Antibody Fv variants against a Photorhabdus DUF2594 family protein

Target sequence: MNKIDLISSSDTETLATEVTCLKVLLASILKTMGQAHAGRVVLNLERVIAEMGDEKQARIFENTVQQIKTLYRQ

Starting binder: VH: QVQLVQSGAEVKKPGASVKVSCKASGYLFKTSAFNWMRQAPGQGLEWMGWILRSDGKTTYADKFQGRVTFTLDTSISTAYMELSRLRSDDTAVYYCARSFDGGVPILYWGQGTLVTVSS VL: DVVMTQSPLSLPVTLGQPASISCRSSQSYNPDKPFGGVHWYLQKPGQSPQLLIYLVSGRDSGVPDRFSGSGSGTDFTLKISRVEAEDVGVYYCMQTFSTLPTFGQGTKLEIK

Predicted starting complex, target first:
Amino acid sequence: MNKIDLISSSDTETLATEVTCLKVLLASILKTMGQAHAGRVVLNLERVIAEMGDEKQARIFENTVQQIKTLYRQ
Amino acid sequence: QVQLVQSGAEVKKPGASVKVSCKASGYLFKTSAFNWMRQAPGQGLEWMGWILRSDGKTTYADKFQGRVTFTLDTSISTAYMELSRLRSDDTAVYYCARSFDGGVPILYWGQGTLVTVSS
Amino acid sequence: DVVMTQSPLSLPVTLGQPASISCRSSQSYNPDKPFGGVHWYLQKPGQSPQLLIYLVSGRDSGVPDRFSGSGSGTDFTLKISRVEAEDVGVYYCMQTFSTLPTFGQGTKLEIK
């Protein structure tokens, strides 16, 4: 019986590519949800980011959300 | 918890200036906009303009051009609105409000600052 | 600037009855941004405004499902299926689909 290997790579370049793939997938999902629902998902995440205590982590989260919003507009 | 805390009520004479502060808690997005609105007694909300955190650019509603100045001190997460040459019809509650981007709904509102202009 | 015109400006309603507030924009709603739209706020007596509905029809977190928004083009509507005492206040529509946001004049909802 063959098992699908879903374990992420430990290689930094491969991991970065996998993350990029997931961002594209997330943007595609947001496009199918309709503007109001997609807006709710993004705004709810932005509210969570606004309350984060770790500023360095919050900046990474903010940058990621902006990348997804950019992909959503394409 | 995200909050916007404004400075206290002010009583001013005509011709004076007023400066209202608005301190934000929580993480301040690079794309954040600080909006300023006012509400005269018994009247509706009036958008005065905004200042963008990213580059400090200001946009003023036409009615307030030349009399209002917005500033932002990002080191203390505090926005300021200064209105000059005050008249009695500038008596209002002044609100600051924050959005994550200059084109999205306003999510967080300050408690308001009553500015009374009387001789 | 886009002008938002609300009607009615005063809305007395019997408890438990439906309410409907209209907002008409001077320019057609043409969203070219994911979060540009028409939004609804409630200002309860003595309080700051609070978001109810965003992007025409999305309910904000914690807003009861008796509130709904709809609309397209120049015509937008906020509906309350059954008015409760806590719904008293002034309702504002607001647009963010043009360069500068603008508010409607407000609709004061009262229990008669």

The site on this DUF2594 protein is helical and spans Q35 to R73, with nonpolar residues such as L43, I49 and A50 set among charged ones. Binder residues are always marked heavy or light and are numbered sequentially along each chain; unmarked residues belong to the target. Every structure and binding outcome here is computed, and none has been measured. Each variant is built on the best design so far, called the baseline.

1. Light G36L/D60E replaces a glycine whose backbone hydrogen-bonds to Q35 and an aspartate that forms a salt bridge with R47. If a colleague asks whether it binds more poorly or more strongly than the baseline, what do you say? More poorly, by prediction, so the start remains the baseline. The model cannot place this variant reliably, and neither swap can be singled out.

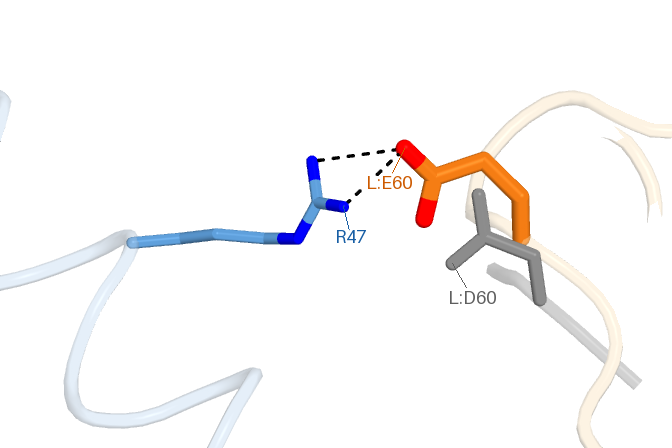
Light D60E beside target R47, with the old side chain gray, the new one orange and the target's residues blue. In every panel, a dashed line is a polar contact in that particular model; only those that persist from model to model count as bonds in the text.

2. Heavy Y108P changes a CDR-H3 tyrosine that only grazes R47 and A50. Does this variant bind more tightly than the baseline? No, it is predicted to bind less tightly. No dependable pose emerges, but proline restricts the backbone and may distort the base of the loop.

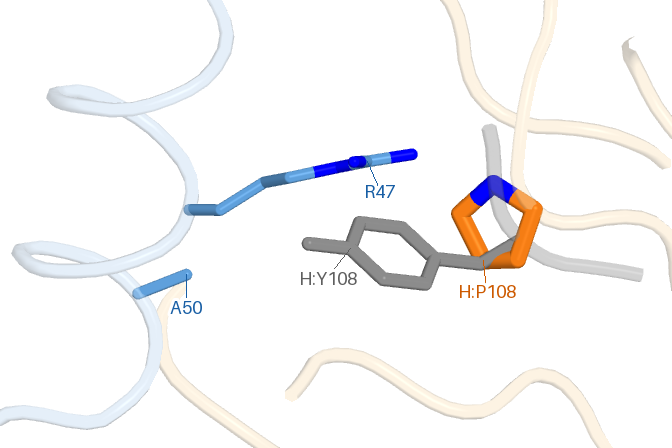
Heavy Y108P with target R47 and A50.

3. Heavy F29H/Y108Q alters that same tyrosine and a CDR-H1 phenylalanine resting against E46, I49, A50 and E62. How would this change engagement with the target? It greatly weakens predicted engagement. The new contacts are uncertain. Polar histidine may suit I49 and A50 poorly, though either swap could be responsible.

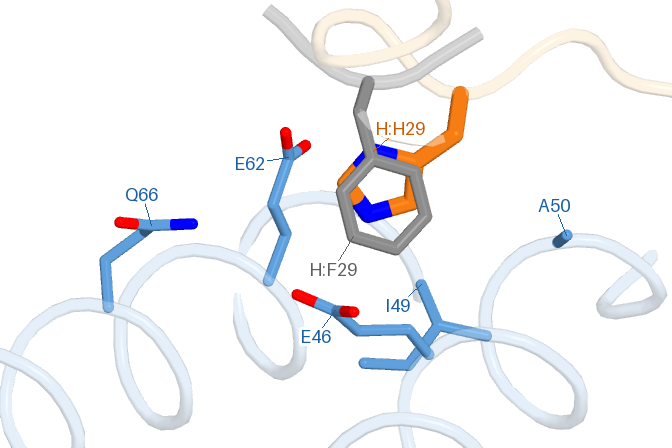
Heavy F29H with target E46, I49, A50 and E62.

4. In heavy Y27R/light R59Y, the outgoing CDR-H1 tyrosine lies across I49, A50, E55, A58, R59 and E62, hydrogen-bonding to E62 and, backbone to backbone, to A50. The outgoing arginine's backbone bonds to R40. What is the net effect on binding? A net loss is predicted. With no trustworthy pose, losing the broad aromatic contact is only a plausible cause.

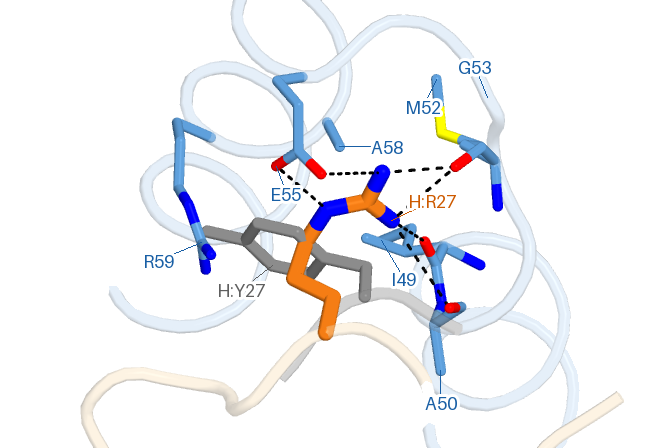
Heavy Y27R with target I49, A50, E55, A58 and R59.

5. Heavy L107V/light G58N changes a CDR-H3 leucine lying against L43 and a CDR-L2 glycine that just reaches A36 and R40. What would you expect? Expect much stronger binding; both swaps enter the baseline. The asparagine hydrogen-bonds to the A36 backbone and leans on R40, the valine only brushes L43 and R47, and heavy T31 gains contact with Q66. The asparagine's added contacts seem the likelier cause, but neither swap is tested alone.

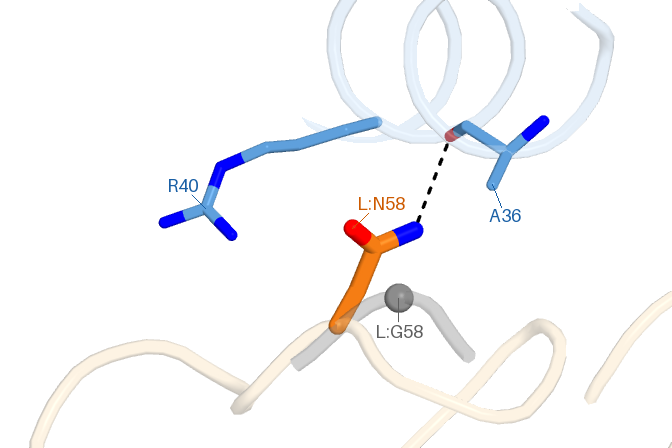
Light G58N with target A36 and R40.

6. Heavy F100A removes a CDR-H3 ring that covers L43, E46, R47 and A50. Is it worth pursuing for binding? No, it is predicted to bind far worse. Alanine reaches only E46, heavy D101 sits near the like charge of E46, and heavy T31 loses its contacts with E62 and Q66. A methyl group probably cannot fill the space the ring leaves.

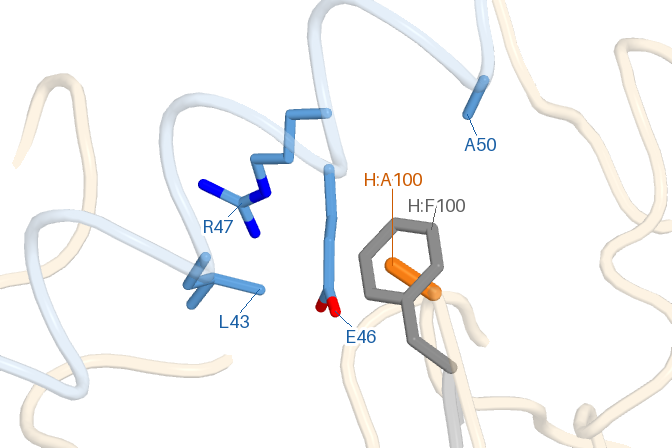
Heavy F100A with target L43, E46, R47 and A50.

7. Heavy T31K replaces a CDR-H1 threonine that touches Q66 and bonds to E62 through its backbone. Would you tell a colleague to expect poorer or stronger binding? Poorer, according to the prediction. Lysine keeps the Q66 contact but loses the bond, and light F35 parts from A38. Despite the acidic E62 nearby, a long, flexible cation seems to fit less well than compact threonine.

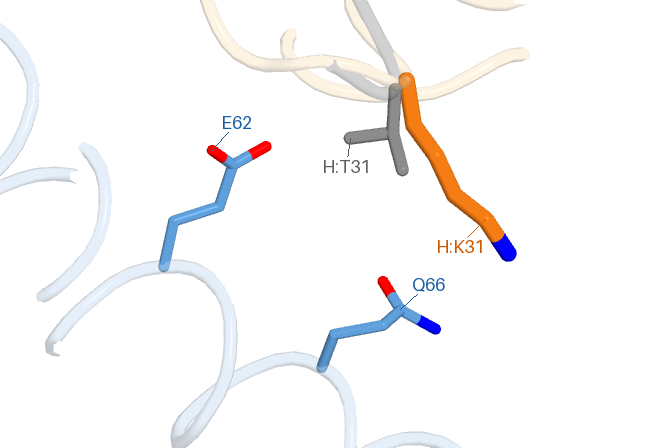
Heavy T31K with target E62 and Q66.

8. Light Y54R changes a framework tyrosine lying against R40 and L43. Does the variant bind more tightly than the baseline? No, far less tightly in the model. Arginine keeps L43 but loses R40, and light F35 again loses A38. Repulsion between the two arginines is a likely reason, along with the missing flat ring.

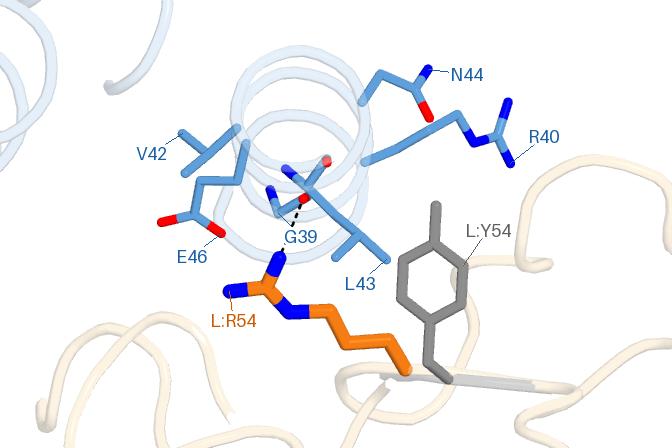
Light Y54R with target G39, R40, L43 and N44.

9. Heavy F29S/A33L replaces the ring against E46, I49, A50 and E62, plus an alanine with no lasting target contact. How would engagement change? It is predicted to weaken. Serine retains only E62, leucine finds no steady partner, and heavy T31 lets go of E62 and Q66. Uncovering I49 and A50 probably hurts, though the leucine could also disturb the loop.

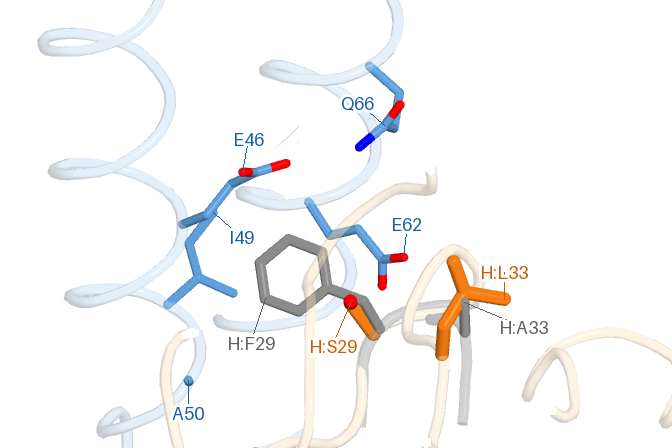
Heavy F29S/A33L with target E46, I49, A50, E62 and Q66.

10. Heavy K30T/T31S changes two residues whose backbones bond to E62. The lysine also rests on E62 and hydrogen-bonds to N63, while the threonine touches Q66. What is the net effect? A large loss in predicted binding. Heavy T30 keeps only its backbone bond, whereas heavy S31 keeps the old contacts and adds hydrogen bonds to E62 and Q66. The lysine's contacts and charge may be worth more than these new bonds, but the pair cannot be separated.

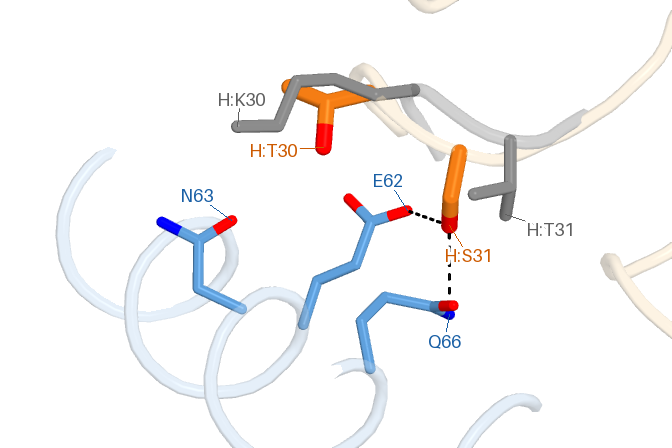
Heavy K30T/T31S with target E62, N63 and Q66.

11. Heavy V104Q replaces a CDR-H3 valine that makes no consistent contact with the target. What would you expect? Expect stronger binding, so this swap joins the baseline. Glutamine hydrogen-bonds to E46 and K69, although light G36 loses its backbone bond to Q35. The longer side chain ends in an amide that both donates and accepts hydrogen bonds, which likely suits these oppositely charged partners.

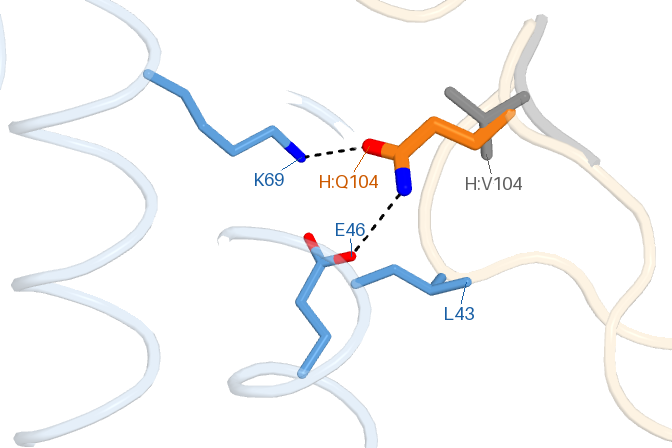
Heavy V104Q with target L43, E46 and K69.

12. Heavy T31K/light G36Q changes the threonine on Q66 and a CDR-L1 glycine that now only skims Q35. Is it worth pursuing? No, its predicted binding is worse. Lysine scarcely reaches E62 and Q66, glutamine holds no steady contact, and light F35 loses A38, K69 and Y72. The lysine is unfavorable alone in variant 7, and replacing the flexible glycine may also shift the neighboring ring.

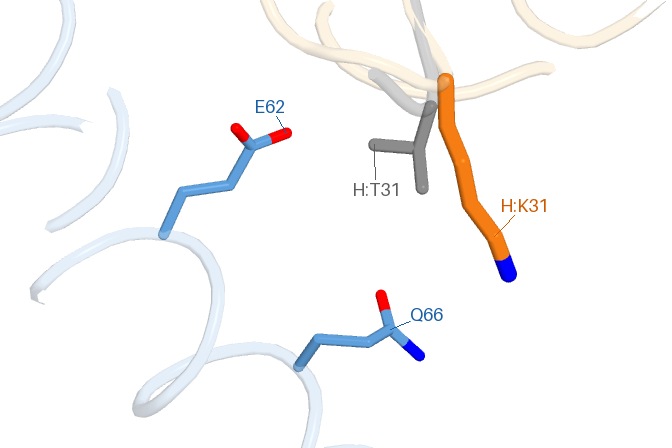
Heavy T31K with target E62 and Q66.

13. Heavy Y108M/light L55F replaces the tyrosine grazing R47 and A50 and a CDR-L2 leucine seated on A36 and G39. Your colleague wants an opinion: poorer binding or stronger? Far poorer, the prediction says. Methionine makes no stable contact, while phenylalanine meets the same partners as leucine. These contacts do not explain so large a drop; crowding or lost loop support is possible.

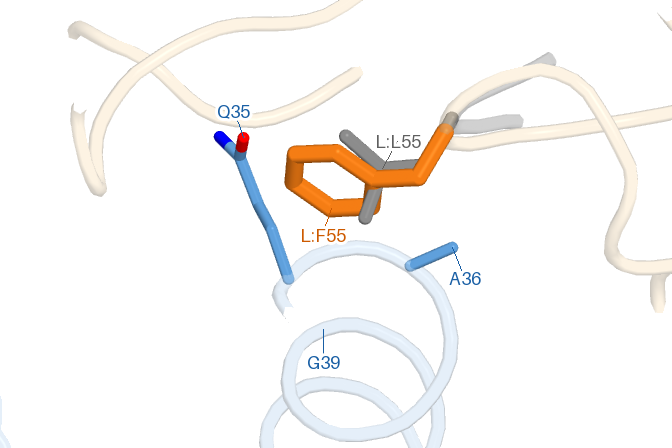
Light L55F with target Q35, A36 and G39.

14. Heavy Y27Q/K30G replaces the tyrosine spanning I49 to E62 and the lysine that rests on and bonds to E62. Does it bind more tightly than the baseline? No, it is computed to bind less tightly. Glutamine keeps A50, including the backbone bond, and A58, and adds a bond to the M52 backbone, but loses the ring's other partners. Glycine hardly meets E62. Both swaps loosen the hold on E62, which may explain the result.

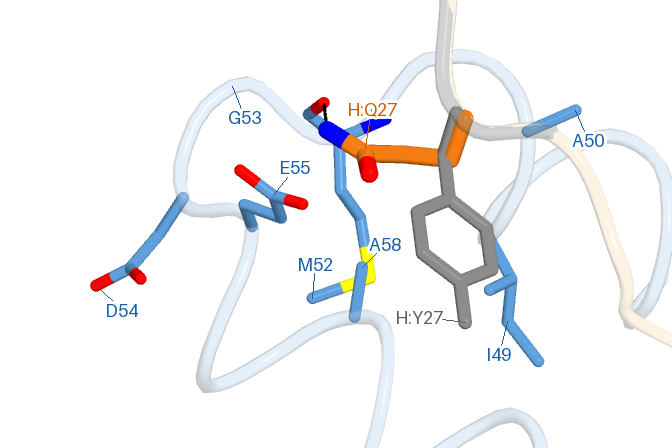
Heavy Y27Q with target I49, A50, M52, E55 and A58.

15. Light F35V changes a CDR-L1 ring nestled among A38, G39, V42, K69 and Y72. How would this alter engagement? It weakens modelled engagement. Valine only brushes Q35 and R73, and heavy Q104 loses both hydrogen bonds. Valine is probably too short for this patch, and the ring may also help position the glutamine's partners.

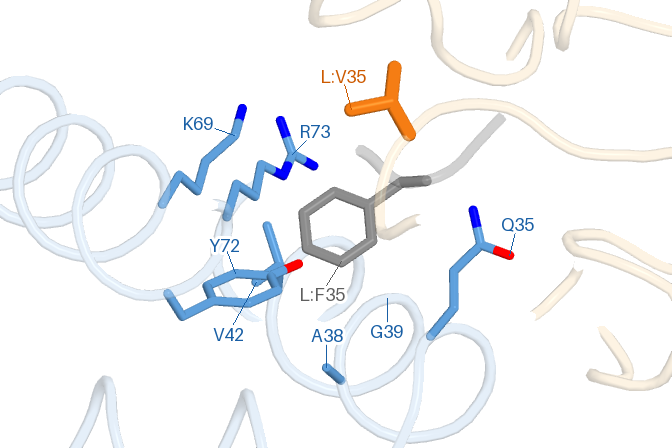
Light F35V with target A38, G39, V42, K69 and Y72.

The best design overall carries heavy V104Q/heavy L107V/light G58N. It is predicted to bind far better than the start, with moderate confidence in its interface.

Final binder: VH: QVQLVQSGAEVKKPGASVKVSCKASGYLFKTSAFNWMRQAPGQGLEWMGWILRSDGKTTYADKFQGRVTFTLDTSISTAYMELSRLRSDDTAVYYCARSFDGGQPIVYWGQGTLVTVSS VL: DVVMTQSPLSLPVTLGQPASISCRSSQSYNPDKPFGGVHWYLQKPGQSPQLLIYLVSNRDSGVPDRFSGSGSGTDFTLKISRVEAEDVGVYYCMQTFSTLPTFGQGTKLEIK

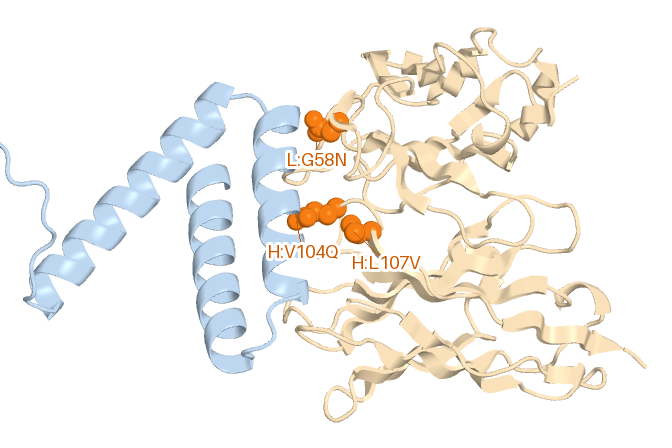
The whole final complex, with the target pale blue, the binder pale orange and the side chains that differ from the start as orange spheres.

Against this target, the predictions favor broad aromatic contacts. Single swaps support heavy F100 over L43 to A50, light Y54 against R40 and L43, and light F35 between V42 and Y72. Paired swaps suggest the same for heavy Y27 and heavy F29 around I49 and A50.

Around those rings, they favor amides that reach polar partners: heavy Q104 at E46 and K69, and light N58 at the A36 backbone, the latter tested only alongside heavy L107V. The final model also pairs heavy D101 with K69 and R73, and light D60 with R47. It retains heavy K30, heavy T31, heavy Y108, light G36 and light L55, though much of the evidence for these comes from paired swaps.

The predictions argue against shrinking the contact rings, putting arginine at light 54 beside R40, placing lysine at heavy 31, or introducing proline at heavy 108.